Designing a nanobody against a DUF3806 protein

The surface this nanobody covers runs from a helix near the target's N terminus, across loops, onto neighboring beta strands. The target is a DUF3806 domain-containing protein from Burkholderiales.

Target sequence: MKTIADAVLEARALAAQREWQLPTQTTLDEAQRLLDLVSADWPAPDVQAQANGGVALEWEVGAHGWLTLIVLGQATVEHAAVIAGDEYGLTEPFADVLPGWAQELLQRLHQTEANTAPQTSPKTSAKTHKRKPTLQ

Starting nanobody: QVQLQESGGGSVQAGGSLRLSCVASGSTSGIREMDWYRQAPGKQRELVAGIETDGSTEYGDFVKGRFTISRDNAKNTVYLQMDSLKPEDTAVYYCAALAIGRLGLPYYYWGHGTQVTVSS

Co-folded model of the target and the binder:
Amino acid sequence: MKTIADAVLEARALAAQREWQLPTQTTLDEAQRLLDLVSADWPAPDVQAQANGGVALEWEVGAHGWLTLIVLGQATVEHAAVIAGDEYGLTEPFADVLPGWAQELLQRLHQTEANTAPQTSPKTSAKTHKRKPTLQ
Amino acid sequence: QVQLQESGGGSVQAGGSLRLSCVASGSTSGIREMDWYRQAPGKQRELVAGIETDGSTEYGDFVKGRFTISRDNAKNTVYLQMDSLKPEDTAVYYCAALAIGRLGLPYYYWGHGTQVTVSS
């Protein structure tokens, strides 16, 4: 899996050659704090530098879905995901603790359907681009 | 998600030639550009060559006509023909791809690299 250090090296090459912005130190500090928080309970994400200087942490679990958490030095985490067919796009404040929706989406993404008995789906259709999370 | 696999690296004497290949797999329809970068020990990774989907090419200044990038769209493969190799060309060569992916976000994917060693 690509680390933050790997992503910085790649971003430096891209900034020199391809009009990519380097992450600021504030963004890198946010990325490291987020990585430390998720590493306690979740698999290591793939780390990606973004053209605007953001840093993304990404997970993918086969056809079940994917989740991207993005920091940009603004004391927030942006979430983008498709999990079990439901789309999510929202932003939460971020400082010292894993934001509530980030934790919820990590839990939903890492549930295995192979171990699930047939049952009524508890999923809420949270297809919203209006950035209002739905918590159960 | 795009996976990149380089091949064709190895050892060669100065003045020799090598041909690198990079095959893209996975969600390749969003790829807009494929590049070769290189990184020598203790140096920063630098652009060697790039090719866009329309066939436009770009080369690092140090190439000076010695390398040629080309593309086989049917095979999702990019090639780097390296002629007149010099010891200073010794480096790990990385394939990279710019793709527009989920939610329209641009992503840069990288291969694991292939070693090129040029002996004097």

Residues are numbered sequentially along each chain, without an antibody numbering scheme. All structures here are computed, so every binding effect is a prediction rather than a measurement.

Initially, the binder's Glu33, Asp35 and Glu58 form salt bridges with target Arg18, while framework residues lie along the helix. The CDR3 loop reaches the strands, where its Arg102 pairs with target Glu60. Mutations always refer to the binder, and each candidate is built on and compared with the working design, the best so far.

Does D35E/E58D/L103F reduce binding to the target? Prediction: yes, it reduces it. The mutations resize two acids paired with target Arg18 and enlarge a CDR3 leucine resting on target Trp66 and Ala80. No reliable pose emerges, so the new contacts are unknown.

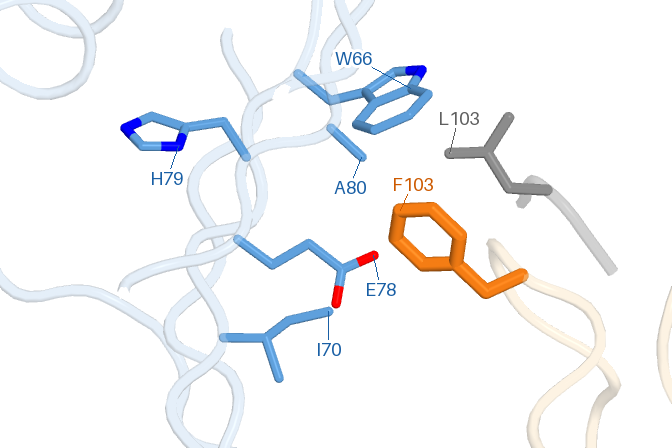
L103F near target Trp66, Ile70 and Ala80, with the old side chain gray, the new one orange and target residues blue. In every panel, a dashed line is a polar contact in that particular model; the description keeps to bonds found in a majority of the models.

If only improved binders are worth keeping, does R102M/Y108M qualify? Prediction: it doesn't; binding goes down. Methionine cannot reproduce Arg102's salt bridge to target Glu60, or Tyr108's ring against target Leu14 and Trp20. Either loss might matter, but the pose is too uncertain to tell.

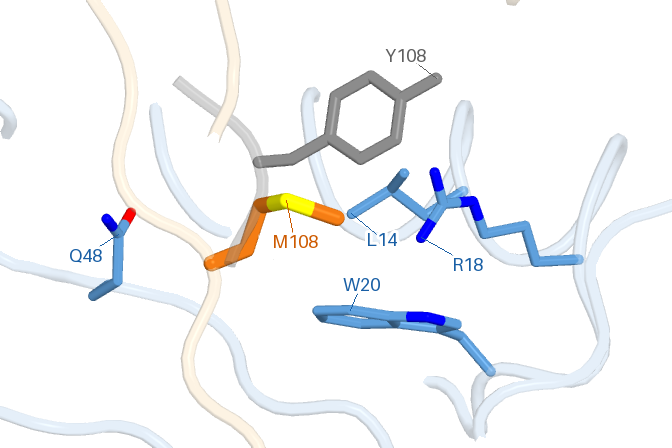
Y108M with target Leu14, Arg18, Trp20 and Gln48.

If Y107R/Y108A were made, would binding suffer? Prediction: no, it would improve. Tyr107 hydrogen bonds to target Glu58, whereas arginine forms salt bridges with both that residue and target Asp46, plausibly a better match for this acidic patch. Ala108 keeps target Trp20 but gives up Leu14, and binder Leu98 gains contact with target Arg18. This becomes the working design.

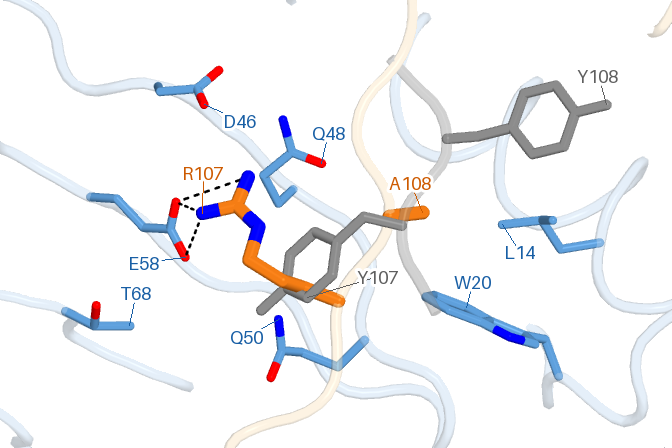
Y107R/Y108A with target Trp20, Asp46, Gln48 and Glu58.

Does L105Y/R107I reduce binding? Prediction: yes, it does. Tyr105 finds target Gln50 and Ile70, where leucine has no steady partner, but Ile107 loses the salt bridges and only grazes the surface. The pose shifts, and the new contacts apparently fail to make up for the lost charge pairing.

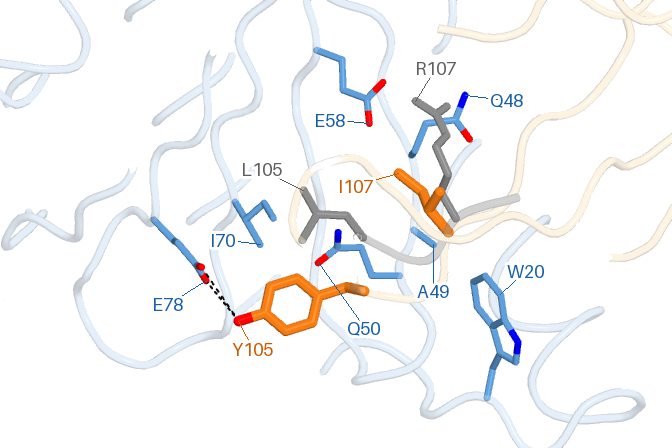
L105Y/R107I with target Gln48, Gln50, Glu58 and Ile70.

Does E33I/I100E qualify as an improvement? Prediction: it qualifies; binding goes up. In CDR1, Ile33 trades a salt bridge with target Arg18 for nonpolar contact with it. Arginine has a long hydrocarbon stem, and with other acids nearby, covering it may be worth more than another charge. Position 100 has no steady contact either way. Both mutations carry forward.

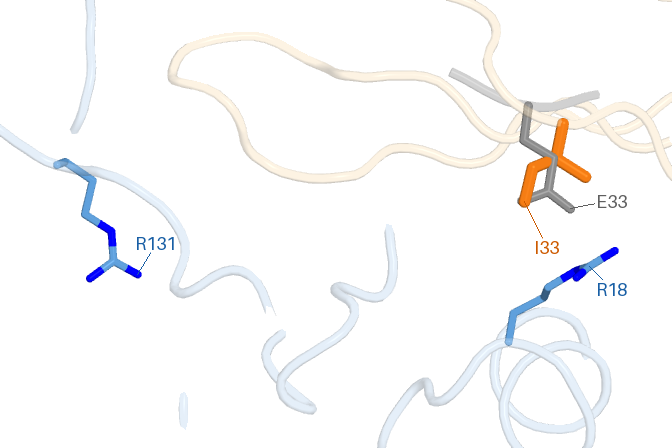
E33I with target Arg18 and Arg131.

Would binding suffer with L103A/G104D? Prediction: yes, it would. Leu103 by now only brushes target Ala80, and alanine brushes Ile70 instead. Position 104 has no steady partner before or after. The contacts explain little, though replacing glycine could restrict how CDR3 bends.

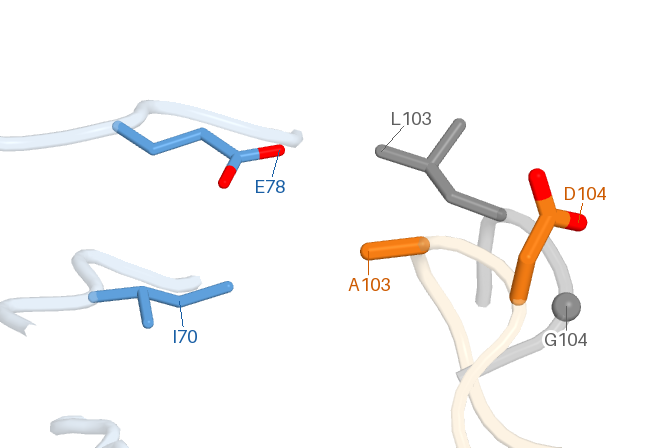
L103A/G104D near target Ile70 and Glu78, with the old binder laid onto the new pose.

Does E58D/L103A/P106E reduce binding? Prediction: no, it increases it. Binder Asp58 preserves the salt bridge to target Arg18, and Ala103 settles against target Thr68. Where Pro106 simply leans on target Trp20, Glu106 hydrogen bonds to it and makes a backbone hydrogen bond with target Ala51, perhaps helped by the backbone NH that proline lacks. Binder Arg107 loses target Asp46. All three mutations carry forward, although E58D and L103A each appeared in an earlier setback, a reminder that context matters.

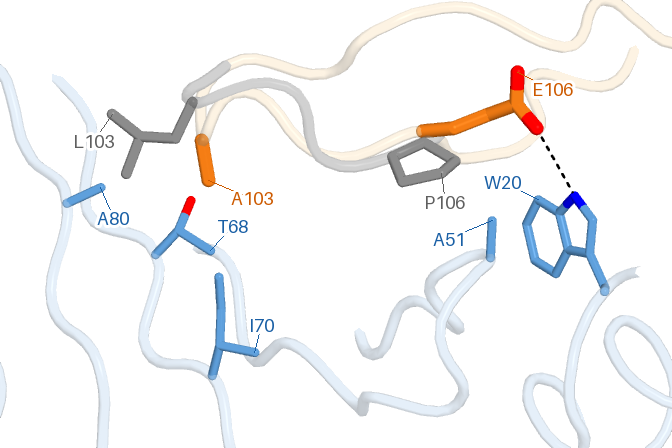
L103A/P106E with target Trp20, Ala51 and Thr68, with the old binder laid onto the new pose.

Does D58W/R102L make the cut as a stronger binder? Prediction: it doesn't; binding drops sharply. Trp58 only skims target Arg18, and Leu102 keeps target Trp66 but cannot pair with Glu60. Losing salt bridges on both the helix and the strands likely explains the size of the drop.

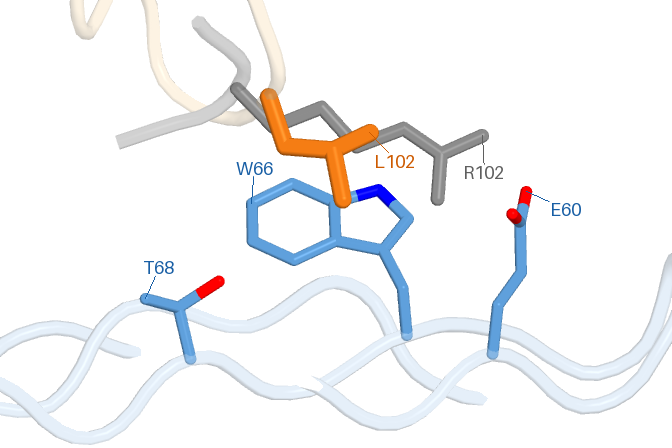
R102L with target Glu60, Trp66 and Thr68.

If R102S/A108P were made, would binding suffer? Prediction: yes, badly. Ser102 still meets target Trp66, but the Glu60 salt bridge is gone. Pro108 extends alanine's reach to target Glu10 and Leu14, while binder Glu106 loses its hydrogen bonds. Both the missing charge and a stiffer loop could contribute.

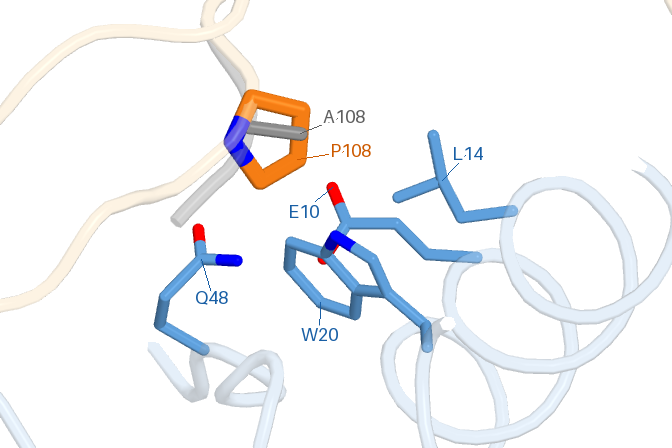
A108P with target Glu10, Leu14, Trp20 and Gln48.

Does I33L/D35E/R102T reduce binding? Prediction: yes, by a wide margin. Leu33 and Glu35 preserve their predecessors' interactions with target Arg18. Thr102 stays against target Trp66 without the Glu60 salt bridge, making that recurring loss the likeliest cause.

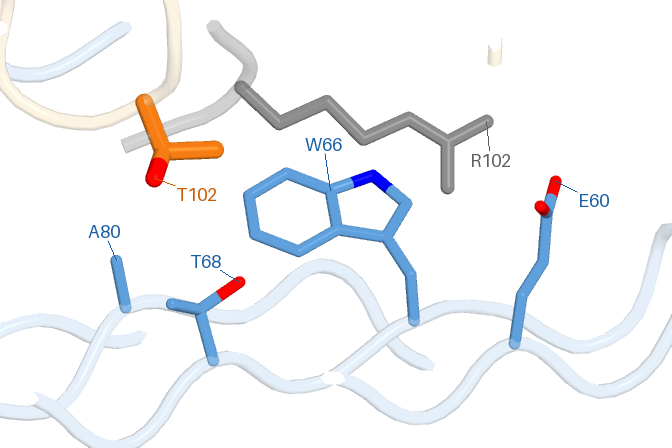
R102T with target Glu60, Trp66, Thr68 and Ala80.

With room only for improvements, does R32H/D35N/E106R qualify? Prediction: it doesn't; binding is about flat. His32 loses a faint contact with target Arg18, and Asn35 turns a salt bridge to it into a hydrogen bond. Arg106 stays against target Ala51 but drops glutamate's hydrogen bonds. Those interactions seem dispensable, unless removing binder Arg32's positive charge near Arg18 compensates. The working design stays.

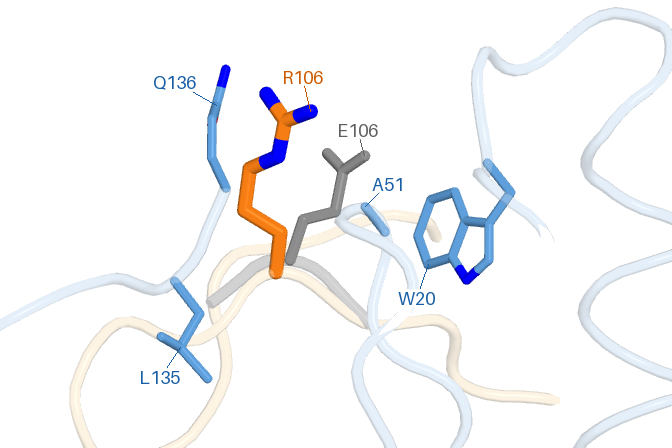
E106R with target Trp20 and Ala51.

Would R107I/A108Y hurt binding? Prediction: yes, severely. Ile107 still touches target Gln48 but forfeits the hydrogen bond to it and the salt bridge to target Glu58. Tyr108 regains target Leu14, while binder Leu98 loses Leu14 and Arg18, and binder Ile33 loses Arg18. The ring may crowd its neighbors, compounding the lost charge.

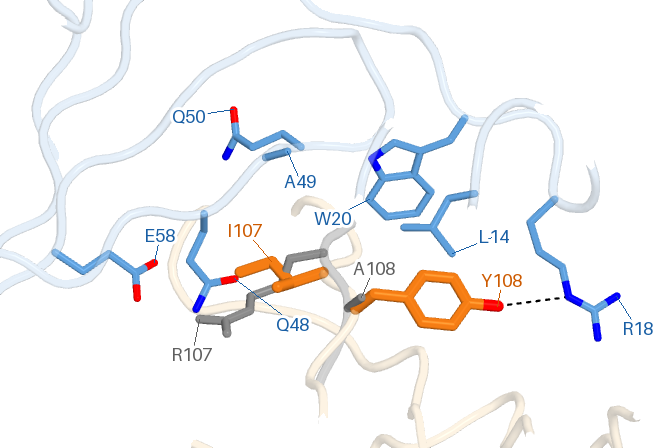
R107I/A108Y with target Leu14, Trp20, Gln48 and Glu58.

Does E52F/E100I reduce binding? Prediction: no, it increases it. In CDR2, Phe52 lightly touches target Arg18, where glutamate has no steady contact. Position 100 returns to isoleucine, still without a partner. Extra cover for the arginine or the removal of unpaired acids may help, but such slim contact leaves the cause open. This becomes the working design.

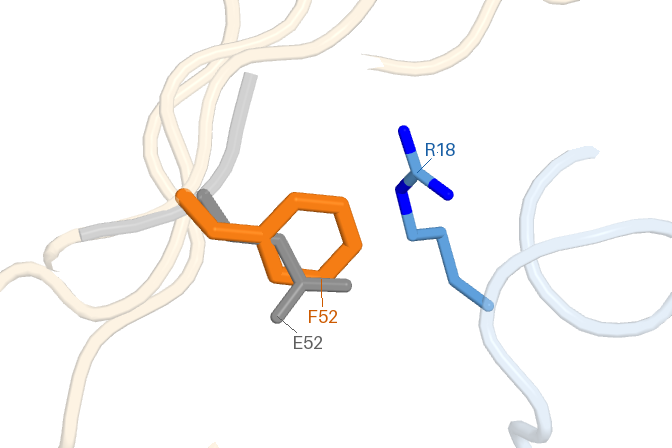
E52F with target Arg18.

Does A103V/L105Y/A108N earn a place as a better binder? Prediction: it doesn't; binding falls. Val103 trades target Thr68 for Trp66 and Ala80. Tyr105 adds target Ile70 and a hydrogen bond to Glu78, and Asn108 hydrogen bonds to target Gln48 and Ala49. Yet binder Glu106 loses its hydrogen bonds and its hold on target Ala51. The larger side chains may seat CDR3 less comfortably despite their new contacts.

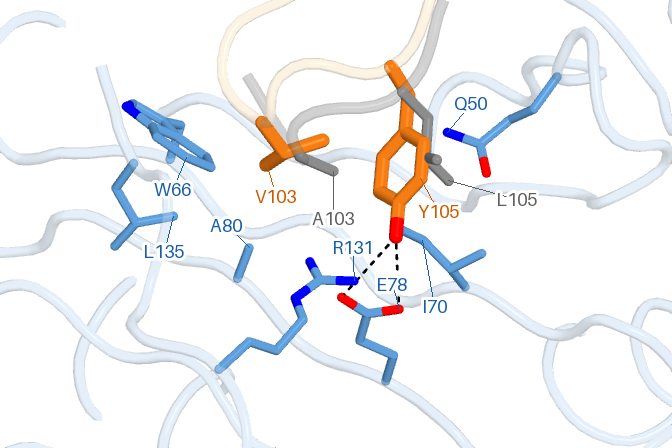
A103V/L105Y with target Gln50, Trp66, Ile70, Glu78 and Ala80.

If I33Q/G50M/L98I were made, would binding suffer? Prediction: yes, heavily. Gln33 lies less closely against target Arg18 than isoleucine does, Met50 adds bulk without improving on glycine's faint contact there, and Ile98 loses target Leu14. Binder Leu47 and Asp58 also let go of Arg18, suggesting that the pocket around it is disrupted.

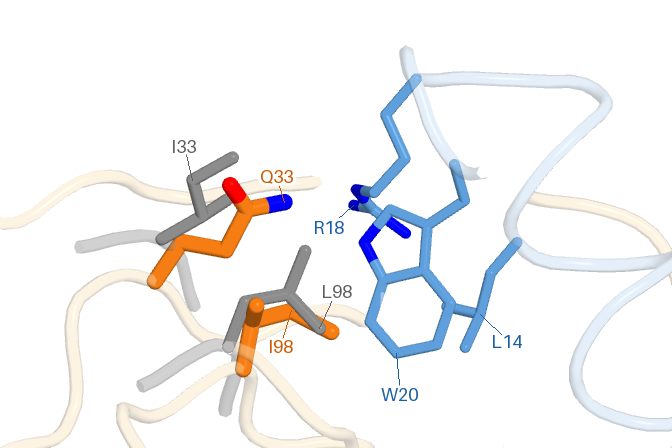
I33Q/L98I with target Leu14, Arg18 and Trp20.

Does Y59W/L98F/L105V reduce binding? Prediction: yes, it weakens it. Position 59 has no steady contact either way, and Val105 trades target Gln50 for Asn52. Phe98 adds target Trp20 to leucine's contacts, but binder Glu106 loses its hydrogen bond to that tryptophan and binder Leu47 loses target Arg18. The ring may be too large for this space.

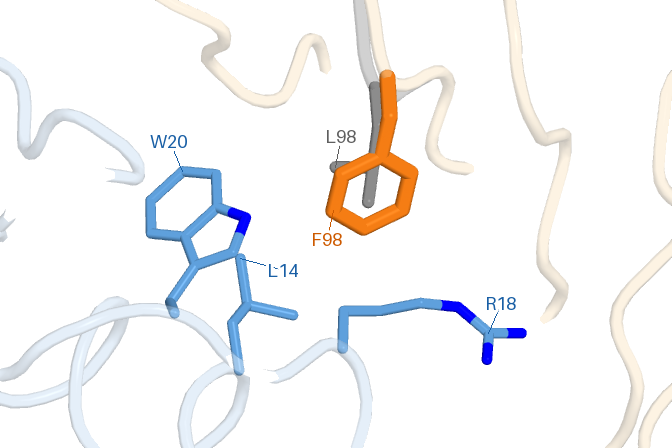
L98F with target Leu14, Arg18 and Trp20.

Does R32F/T53S qualify as a gain? Prediction: it doesn't; binding holds about steady. Neither position has a steady target contact before or after, which fits the outcome, although binder Leu98 slips off target Leu14. The working design is unchanged.

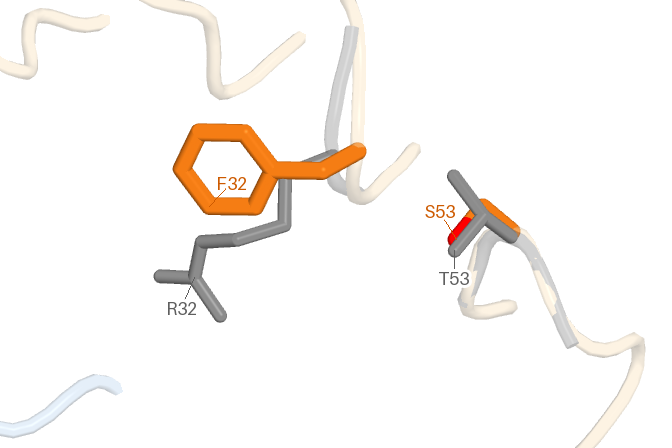
R32F/T53S, with no target residue close enough to be drawn.

The best design overall is the one produced by E52F/E100I. It differs from the start by E33I/E52F/E58D/L103A/P106E/Y107R/Y108A, has a confidently modeled interface, and is predicted to bind far better.

Final nanobody: QVQLQESGGGSVQAGGSLRLSCVASGSTSGIRIMDWYRQAPGKQRELVAGIFTDGSTDYGDFVKGRFTISRDNAKNTVYLQMDSLKPEDTAVYYCAALAIGRAGLERAYWGHGTQVTVSS

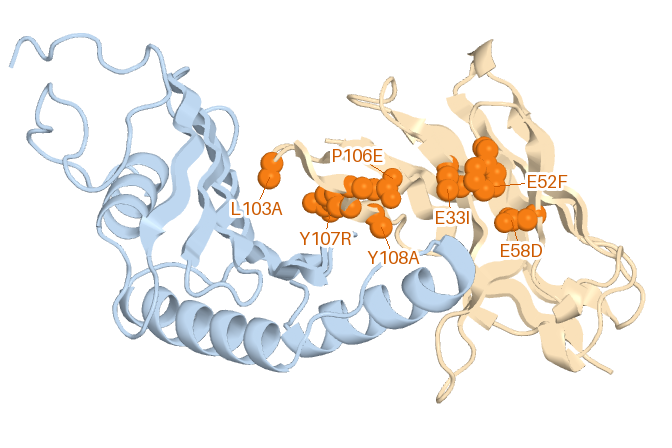
The final complex, with the target pale blue, the binder pale orange and side chains that differ from the start as orange spheres.

So what does this target want? No mutation is tested alone, but on the strands the predictions favor arginine at binder positions 102 and 107, facing target Glu60 and Glu58. Every candidate that removes either is predicted to bind worse, often much worse.

Around target Arg18, they favor mixed chemistry: nonpolar cover from binder Ile33, Leu47 and Leu98, a light touch from Phe52, a short acid at 58, and aspartate or possibly asparagine at 35. Framework Tyr37 and Trp110, never varied, rest on the helix at target Ala13 and Glu10.

Elsewhere in CDR3, the predictions favor small residues at 103 and 108, leucine at 105, and glutamate at 106 beside target Trp20 and Ala51, though arginine seems tolerated there. They argue against added bulk at binder positions 50, 58, 98 and 105, and against trading either strand-facing arginine for extra nonpolar contact.